The target is a DinB family protein from Actinomycetota.

Target sequence: MDRPRFVPMPLVGYPERIAAALWSLEDTRTRTLEGLDEVDPTWLDVVVPGSTNTIAGLLYHVAAIELDWLYSEILESDDYPSDIVALFPDDVRDDQGQLVRAAGEPVENHLGRLAVVRTHFLSRMREIDAGDFTRERSLESYDVTPEWVIHHLSQHEAEHRGQIGEIATRLGSS

Starting nanobody, numbered sequentially along its chain: QVQLQESGGGLVQPGGSLRLSCAASGTTGVLKRVGWYRQAPGKERELVASIRGRFRTFYAESVEGRFTISRDNVKNTLYLQMNSLKPEDTAMYYCRDAKSDSWGQGTQVTVSS

Structure prediction before any mutation:
């Protein structure tokens, strides 16, 4: 039997440092999608006791935040594509500051949103050269590099994957 | 030119609530890089809350959990919901459009027993 290989697979067609960072982002997404294979579609909108979030709301949030960090920090642009923005009819948080639940959509819509944003993200990252990848953007309250943003997005998705897994475990146990 | 006008300030007891509004005019766009600042007597103006990009909000540590920033893109209005107010929140509150670096004239919030 062949031994498992835990080897980074940098994306083809990007500068070396960017390719490695994007592999980490893609590997995180692969694990999210594998975890969703275990999720019953009827669980997407269920609120479990002690949680304010749903699986659907967490998936919506992951996609929205990825799009936002791409434009505001990496591209330094407010010109979001209208066809992609149309996939997000709600703000990410309601007027109480809680994540919106994005209820009433089939799993295909949630997966499609993630895929459309990621495809666009990867396409726009081809425009970023190695020097710009490590150049700091100075925002109102912090400085940040595109390299840090990709690290953050991997952590952000992994954290929410953990929350999704917890919800799924509780629903599968009942 | 972007014109900003705040409203909703006033006198309130500790633990009370206020909702500030900031009406924007002279723009055709969605409020994208907007925020609330405050300045207490003898202190520098400080960021209270802001909207960054389309989906993210940021809060000063001193107000997190108590204040909520929101916007109405149809009315071109920015809001700040202020709950559990403390005497330390007493200040002149300003809205700002970061893209044009435009400021409103401010609205006074006074928290006093």

Every structure described here is computed rather than measured, as is every gain, loss or tie.

## Round 1: G53H and R54N

The starting nanobody is the first template, and both changes fall in its CDR2 loop. Gly53 grazes the target's Asp68, Ser72 and Tyr80. Arg54 rests against target Tyr80 and Val85, while its backbone hydrogen-bonds to Asp68 and Tyr80.

The pair is predicted to impair binding severely, and the nanobody cannot be placed reliably. Histidine may crowd the space around the glycine, though its effect cannot be separated from that of Asn54.

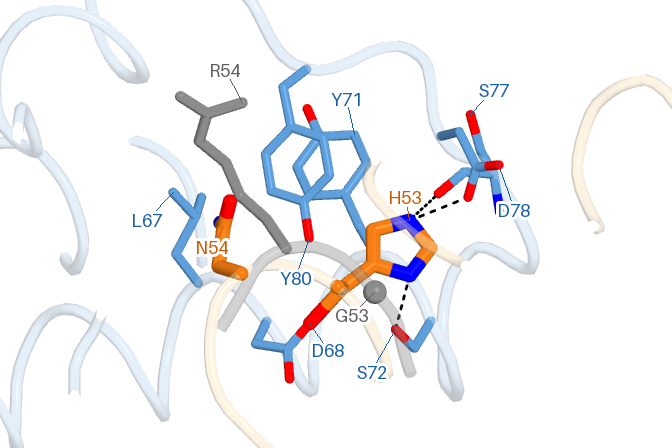
G53H and R54N near target Asp68, Ser72 and Tyr80, with old side chains gray, new ones orange and target residues blue. These views use one predicted model apiece and draw its polar contacts as dashes; a bond that most other predictions lack is treated as absent in the text.

## Round 2: R33K and F55L

In CDR1, Arg33 forms a salt bridge with target Asp78. In CDR2, Phe55 nestles among target Ala64, Asp68, Phe88 and Val92, with a backbone hydrogen bond to Asp68.

This variant scores far below the template, and its binding mode is uncertain. Leucine is hydrophobic too, but may fill this patch less well than an aromatic ring.

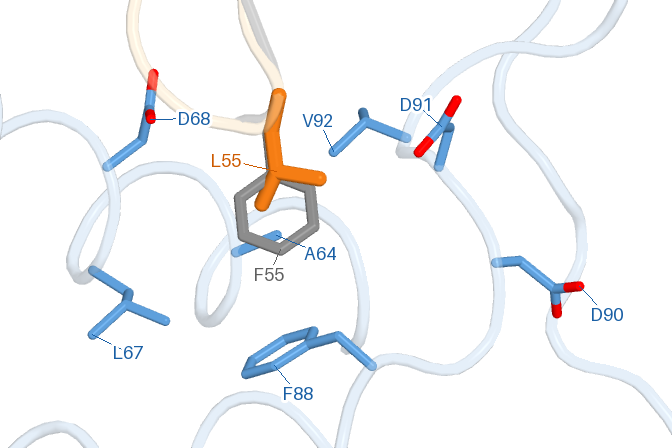
F55L beside target Ala64, Asp68, Phe88 and Val92.

## Round 3: R33K and R54L

Lysine again replaces the arginine paired with target Asp78, while leucine replaces the one lying against target Tyr80 and Val85.

Predicted binding is essentially unchanged, and the template stays. Lys33 makes no lasting contact, but the binder's Lys99 picks up a salt bridge to Asp78. Leu54 keeps the packing and the backbone bond to target Asp68, suggesting that position 54 does not need a charge.

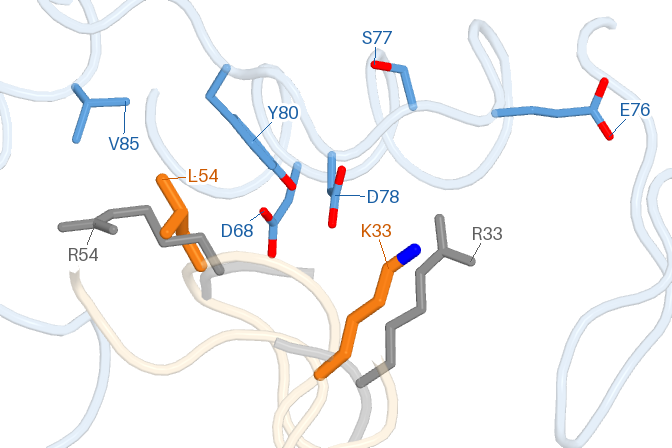
R33K and R54L with target Asp68, Asp78, Tyr80 and Val85.

## Round 4: R33V and F55T

Two short, branched residues replace Arg33, the partner of target Asp78, and Phe55, which meets target Phe88 and Val92.

The changes are predicted to impair binding, and no dependable complex emerges. Valine cannot form a salt bridge and threonine offers little nonpolar surface, so either could contribute.

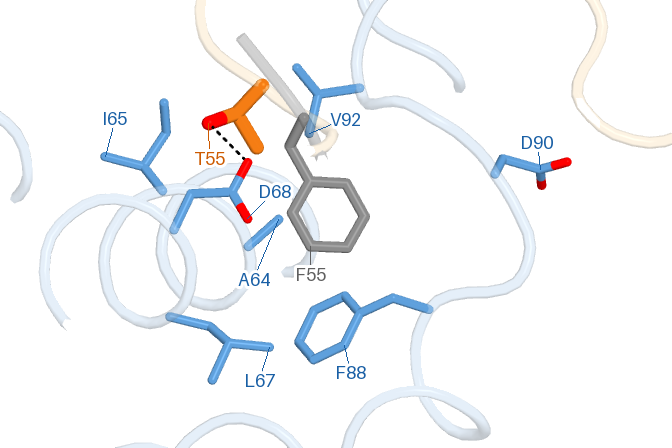
F55T among target Ala64, Asp68, Phe88 and Val92.

## Round 5: K32M and R56G

Lys32 in CDR1 touches target Asp78 and hydrogen-bonds to its backbone. Arg56 in CDR2 lies along target Ile65, Asp68 and Trp69, forms salt bridges with Asp68 and Glu73, and hydrogen-bonds to Ser72. Its backbone also bonds to Asp68.

The result falls far below the template, with no trustworthy placement. Stripping away the well-connected arginine side chain is a likely cause, although K32M may add to the loss.

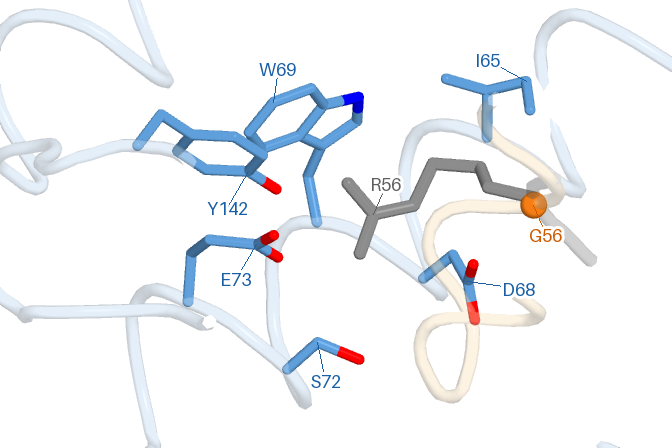
R56G laid onto the template's pose, with target Asp68, Trp69, Ser72 and Glu73.

## Round 6: G53V

A single change puts valine in place of Gly53, which lightly brushes target Asp68, Ser72 and Tyr80.

Valine scores below the template and leaves the binding mode unresolved. A residue with little contact can evidently still matter: glycine may allow a close approach, or a backbone shape that valine resists.

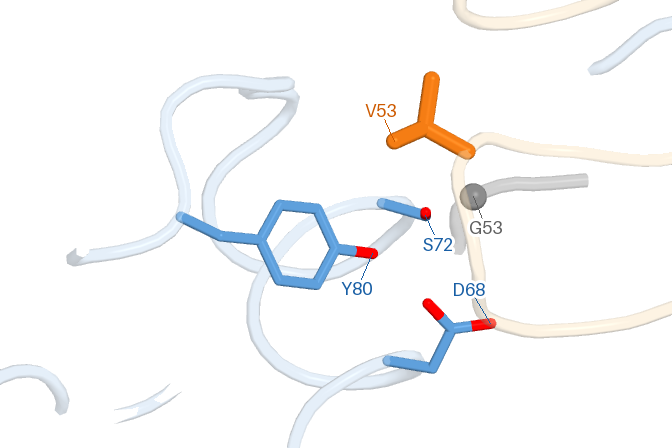
G53V overlaid on the template's pose, near target Asp68, Ser72 and Tyr80.

## Round 7: R56F and K99L

Two positive residues become hydrophobic. Arg56 pairs with target Asp68 and Glu73, whereas Lys99 in CDR3 only skims target Asp78.

Together they are predicted to impair binding greatly, and the new contacts cannot be read with confidence. Phenylalanine offers bulk but cannot replace the salt bridges, which probably matters on this acidic helix.

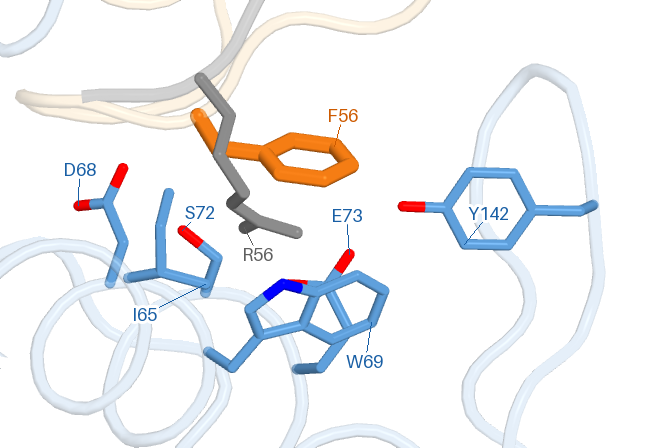
R56F with target Ile65, Asp68, Trp69 and Glu73.

## Round 8: F55R

Arginine replaces Phe55, whose ring sits among target Ala64, Asp68, Phe88 and Val92.

This change alone drops the design far below the template, without a reliable bound arrangement. Despite the nearby Asp68, the patch is largely nonpolar and seems poorly suited to burying a charge.

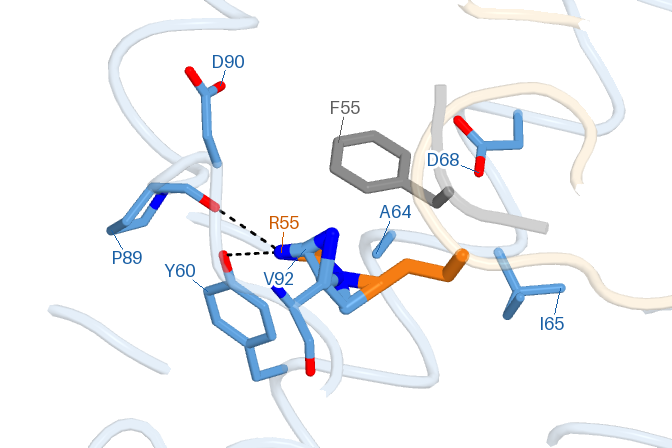
F55R near target Ala64, Asp68, Asp90 and Val92.

## Round 9: R54K and R56S

Arg54, against target Tyr80 and Val85, keeps its charge as lysine. Arg56, bridging target Asp68 and Glu73, shrinks to serine.

The variant scores below the template, and its position on the target is unclear. Since position 54 accommodates leucine in round 3, the lost reach and charge at 56 are the likelier explanation.

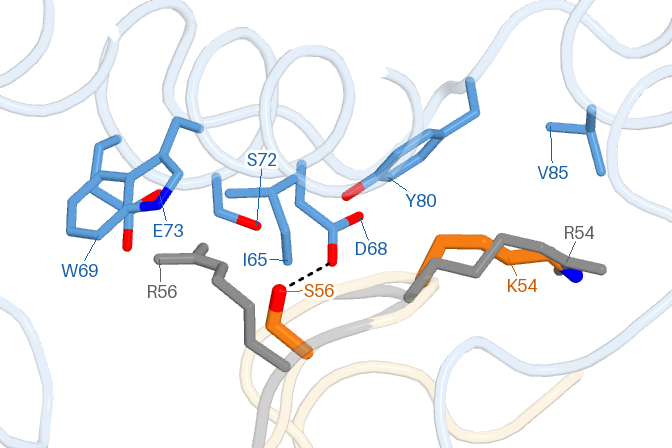
R54K and R56S with target Asp68, Glu73, Tyr80 and Val85.

## Round 10: G53D, F55E and R56L

Three CDR2 residues around target Asp68 change at once: the lightly touching Gly53, Phe55 by target Phe88 and Val92, and the doubly salt-bridged Arg56.

The trio is predicted to impair binding sharply and yields no credible complex. Adding two acids and removing a positive charge may make the acidic target surface repel the loop, but no single change can be blamed.

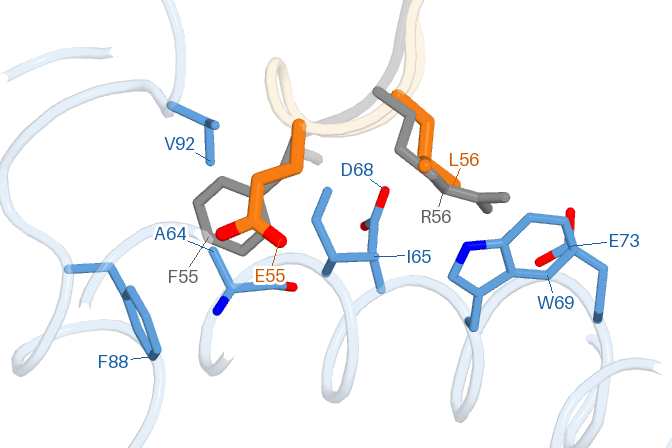
F55E and R56L superimposed on the template's pose, with target Asp68, Glu73, Phe88 and Val92.

## Round 11: R96H, A98R and K99N

These changes lie in CDR3. Arg96 forms a salt bridge with target Glu140, Ala98 just reaches the same residue, and Lys99 grazes target Asp78.

The design scores about level with the template and is not carried forward. His96 loses steady contact, but Arg98 bonds to the backbone of target Ser138 and leans on Leu139, while Asn99 hydrogen-bonds to Asp78. Elsewhere in the binder, Arg33 bonds to the backbone of target Ser72, and Ser50 and Arg52 gain contacts with Glu140. These additions may simply offset the lost salt bridge.

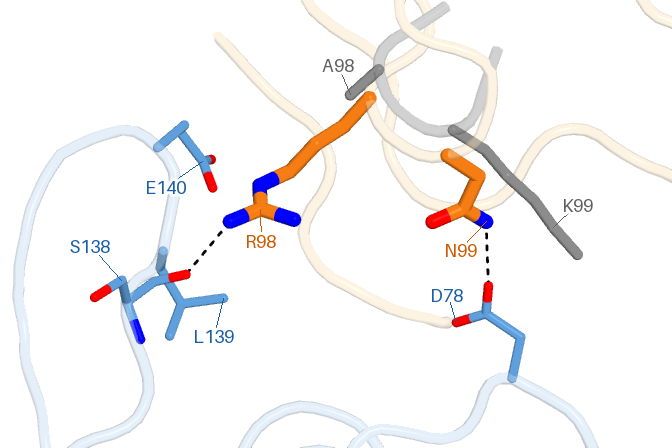
A98R and K99N with target Asp78, Ser138, Leu139 and Glu140.

## Round 12: R54Y, F55E and R96Y

The changes replace Arg54 beside target Tyr80 and Val85, Phe55 beside target Phe88 and Val92, and Arg96, which pairs with target Glu140.

This combination lands far below the template, with no settled orientation. Glutamate in the nonpolar patch is a plausible cause, consistent with round 8, though the other changes may contribute.

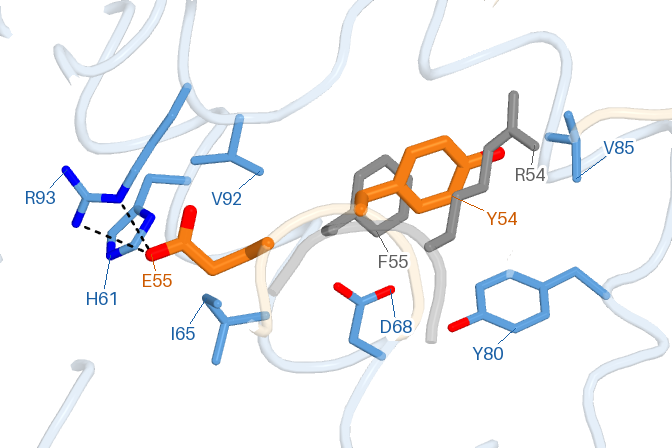
R54Y and F55E near target Asp68, Tyr80, Val85 and Val92.

## Round 13: R54L

The leucine from round 3 now appears alone, replacing the arginine that lies on target Tyr80 and Val85 and bonds through its backbone to Asp68 and Tyr80.

R54L is predicted to improve binding, and this design becomes the template. Leu54 retains the packing and the Asp68 bond, so a compact nonpolar side chain appears to suit the spot. The binder's Lys32 now touches Tyr80 and Lys99 forms a salt bridge with target Asp78, while Arg96 loses its bridge to target Glu140. In hindsight, R33K probably cancels this benefit in round 3.

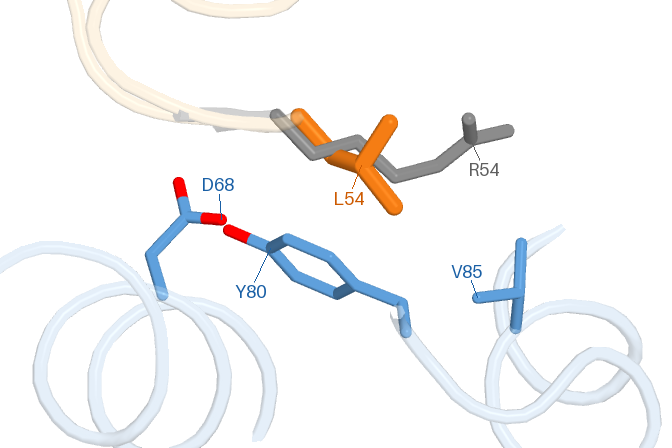
R54L against target Asp68, Tyr80 and Val85.

## Round 14: G53P and R56E

On the Leu54 template, proline replaces Gly53, close to target Asp68, Ser72 and Tyr80. Glutamate replaces Arg56, the partner of target Asp68 and Glu73.

The pair is predicted to impair binding heavily, leaving the complex ill defined. Charge reversal likely turns attraction into repulsion, and proline may also distort the loop.

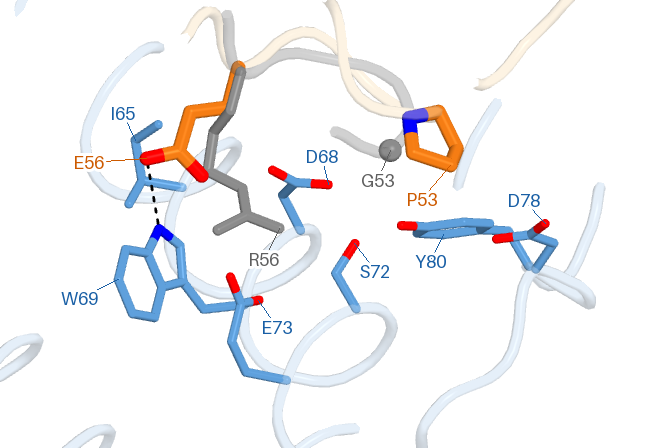
G53P and R56E with target Asp68, Ser72, Glu73 and Tyr80.

## Round 15: G29K and L31P

Both changes are in CDR1, where neither Gly29 nor Leu31 touches the target consistently.

The variant scores far above the template and replaces it. Lys29 forms a salt bridge with target Asp79, while Pro31 has no steady contact. The binder's Arg33 gains packing against target Ser72, a salt bridge to Glu73 and a hydrogen bond to Tyr142. Meanwhile, Arg56 gives up its bond to Ser72, and Lys99 its packing against target Asp78. The added charge may suit this acidic loop, and proline may stiffen CDR1 in a useful shape, but their shares are unknown.

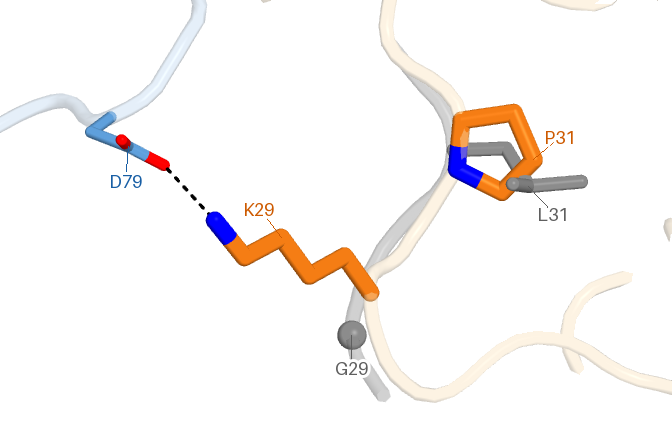
G29K and L31P with target Asp79.

## Round 16: K32S, V34T and A98V

The template now carries Lys29, Pro31 and Leu54. Its Lys32 rests against target Asp78 and Tyr80, Val34 in CDR1 makes no stable contact, and Ala98 touches target Glu140.

The three changes are predicted to improve binding and are kept. Ser32 hydrogen-bonds to Asp78 through both backbone and side chain, and Val98 reaches target Leu139 as well as Glu140. The binder's Lys29 bonds to the Asp78 backbone, Ser50 and Arg52 add contacts with Glu140, and Arg33 loses its packing against target Ser72. A closer fit to both target loops may underlie the gain, though no change is isolated and contacts reveal no role for Thr34.

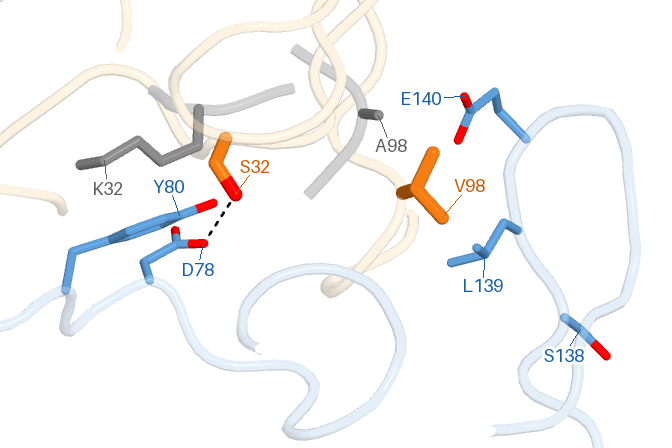
K32S and A98V with target Asp78, Tyr80, Leu139 and Glu140.

## The resulting design

The best design overall comes from round 16. It combines G29K, L31P, K32S, V34T, R54L and A98V, scores far above the starting nanobody and has a confidently predicted interface.

Final sequence: QVQLQESGGGLVQPGGSLRLSCAASGTTKVPSRTGWYRQAPGKERELVASIRGLFRTFYAESVEGRFTISRDNVKNTLYLQMNSLKPEDTAMYYCRDVKSDSWGQGTQVTVSS

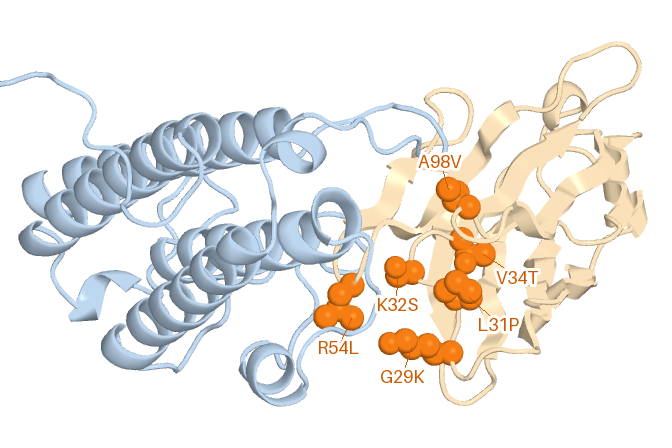
The whole final complex, with the target pale blue, the binder pale orange and side chains that differ from the start as orange spheres.

The predictions favor a CDR2 whose backbone at positions 54 to 56 hydrogen-bonds to target Asp68. Its preferred residues are glycine at 53, leucine at 54 against target Tyr80 and Val85, phenylalanine at 55 among target Ala64, Phe88 and Val92, and arginine at 56 to pair with target Asp68 and Glu73.

Around that core, they favor positive or hydrogen-bonding side chains facing the target's acids: Lys29 and Ser32 by Asp78, Arg33 between Glu73 and Glu140, and Ser50 and Arg52 at Glu140. Val98 adds nonpolar contact with target Leu139, although the CDR1 and CDR3 changes are supported only in groups.

The changes to avoid are replacements of the binder's Gly53, Phe55 or Arg56, particularly a charge at 55 or the loss of one at 56. Every variant that alters any of these three is predicted to bind less well, though Arg56 is never changed alone.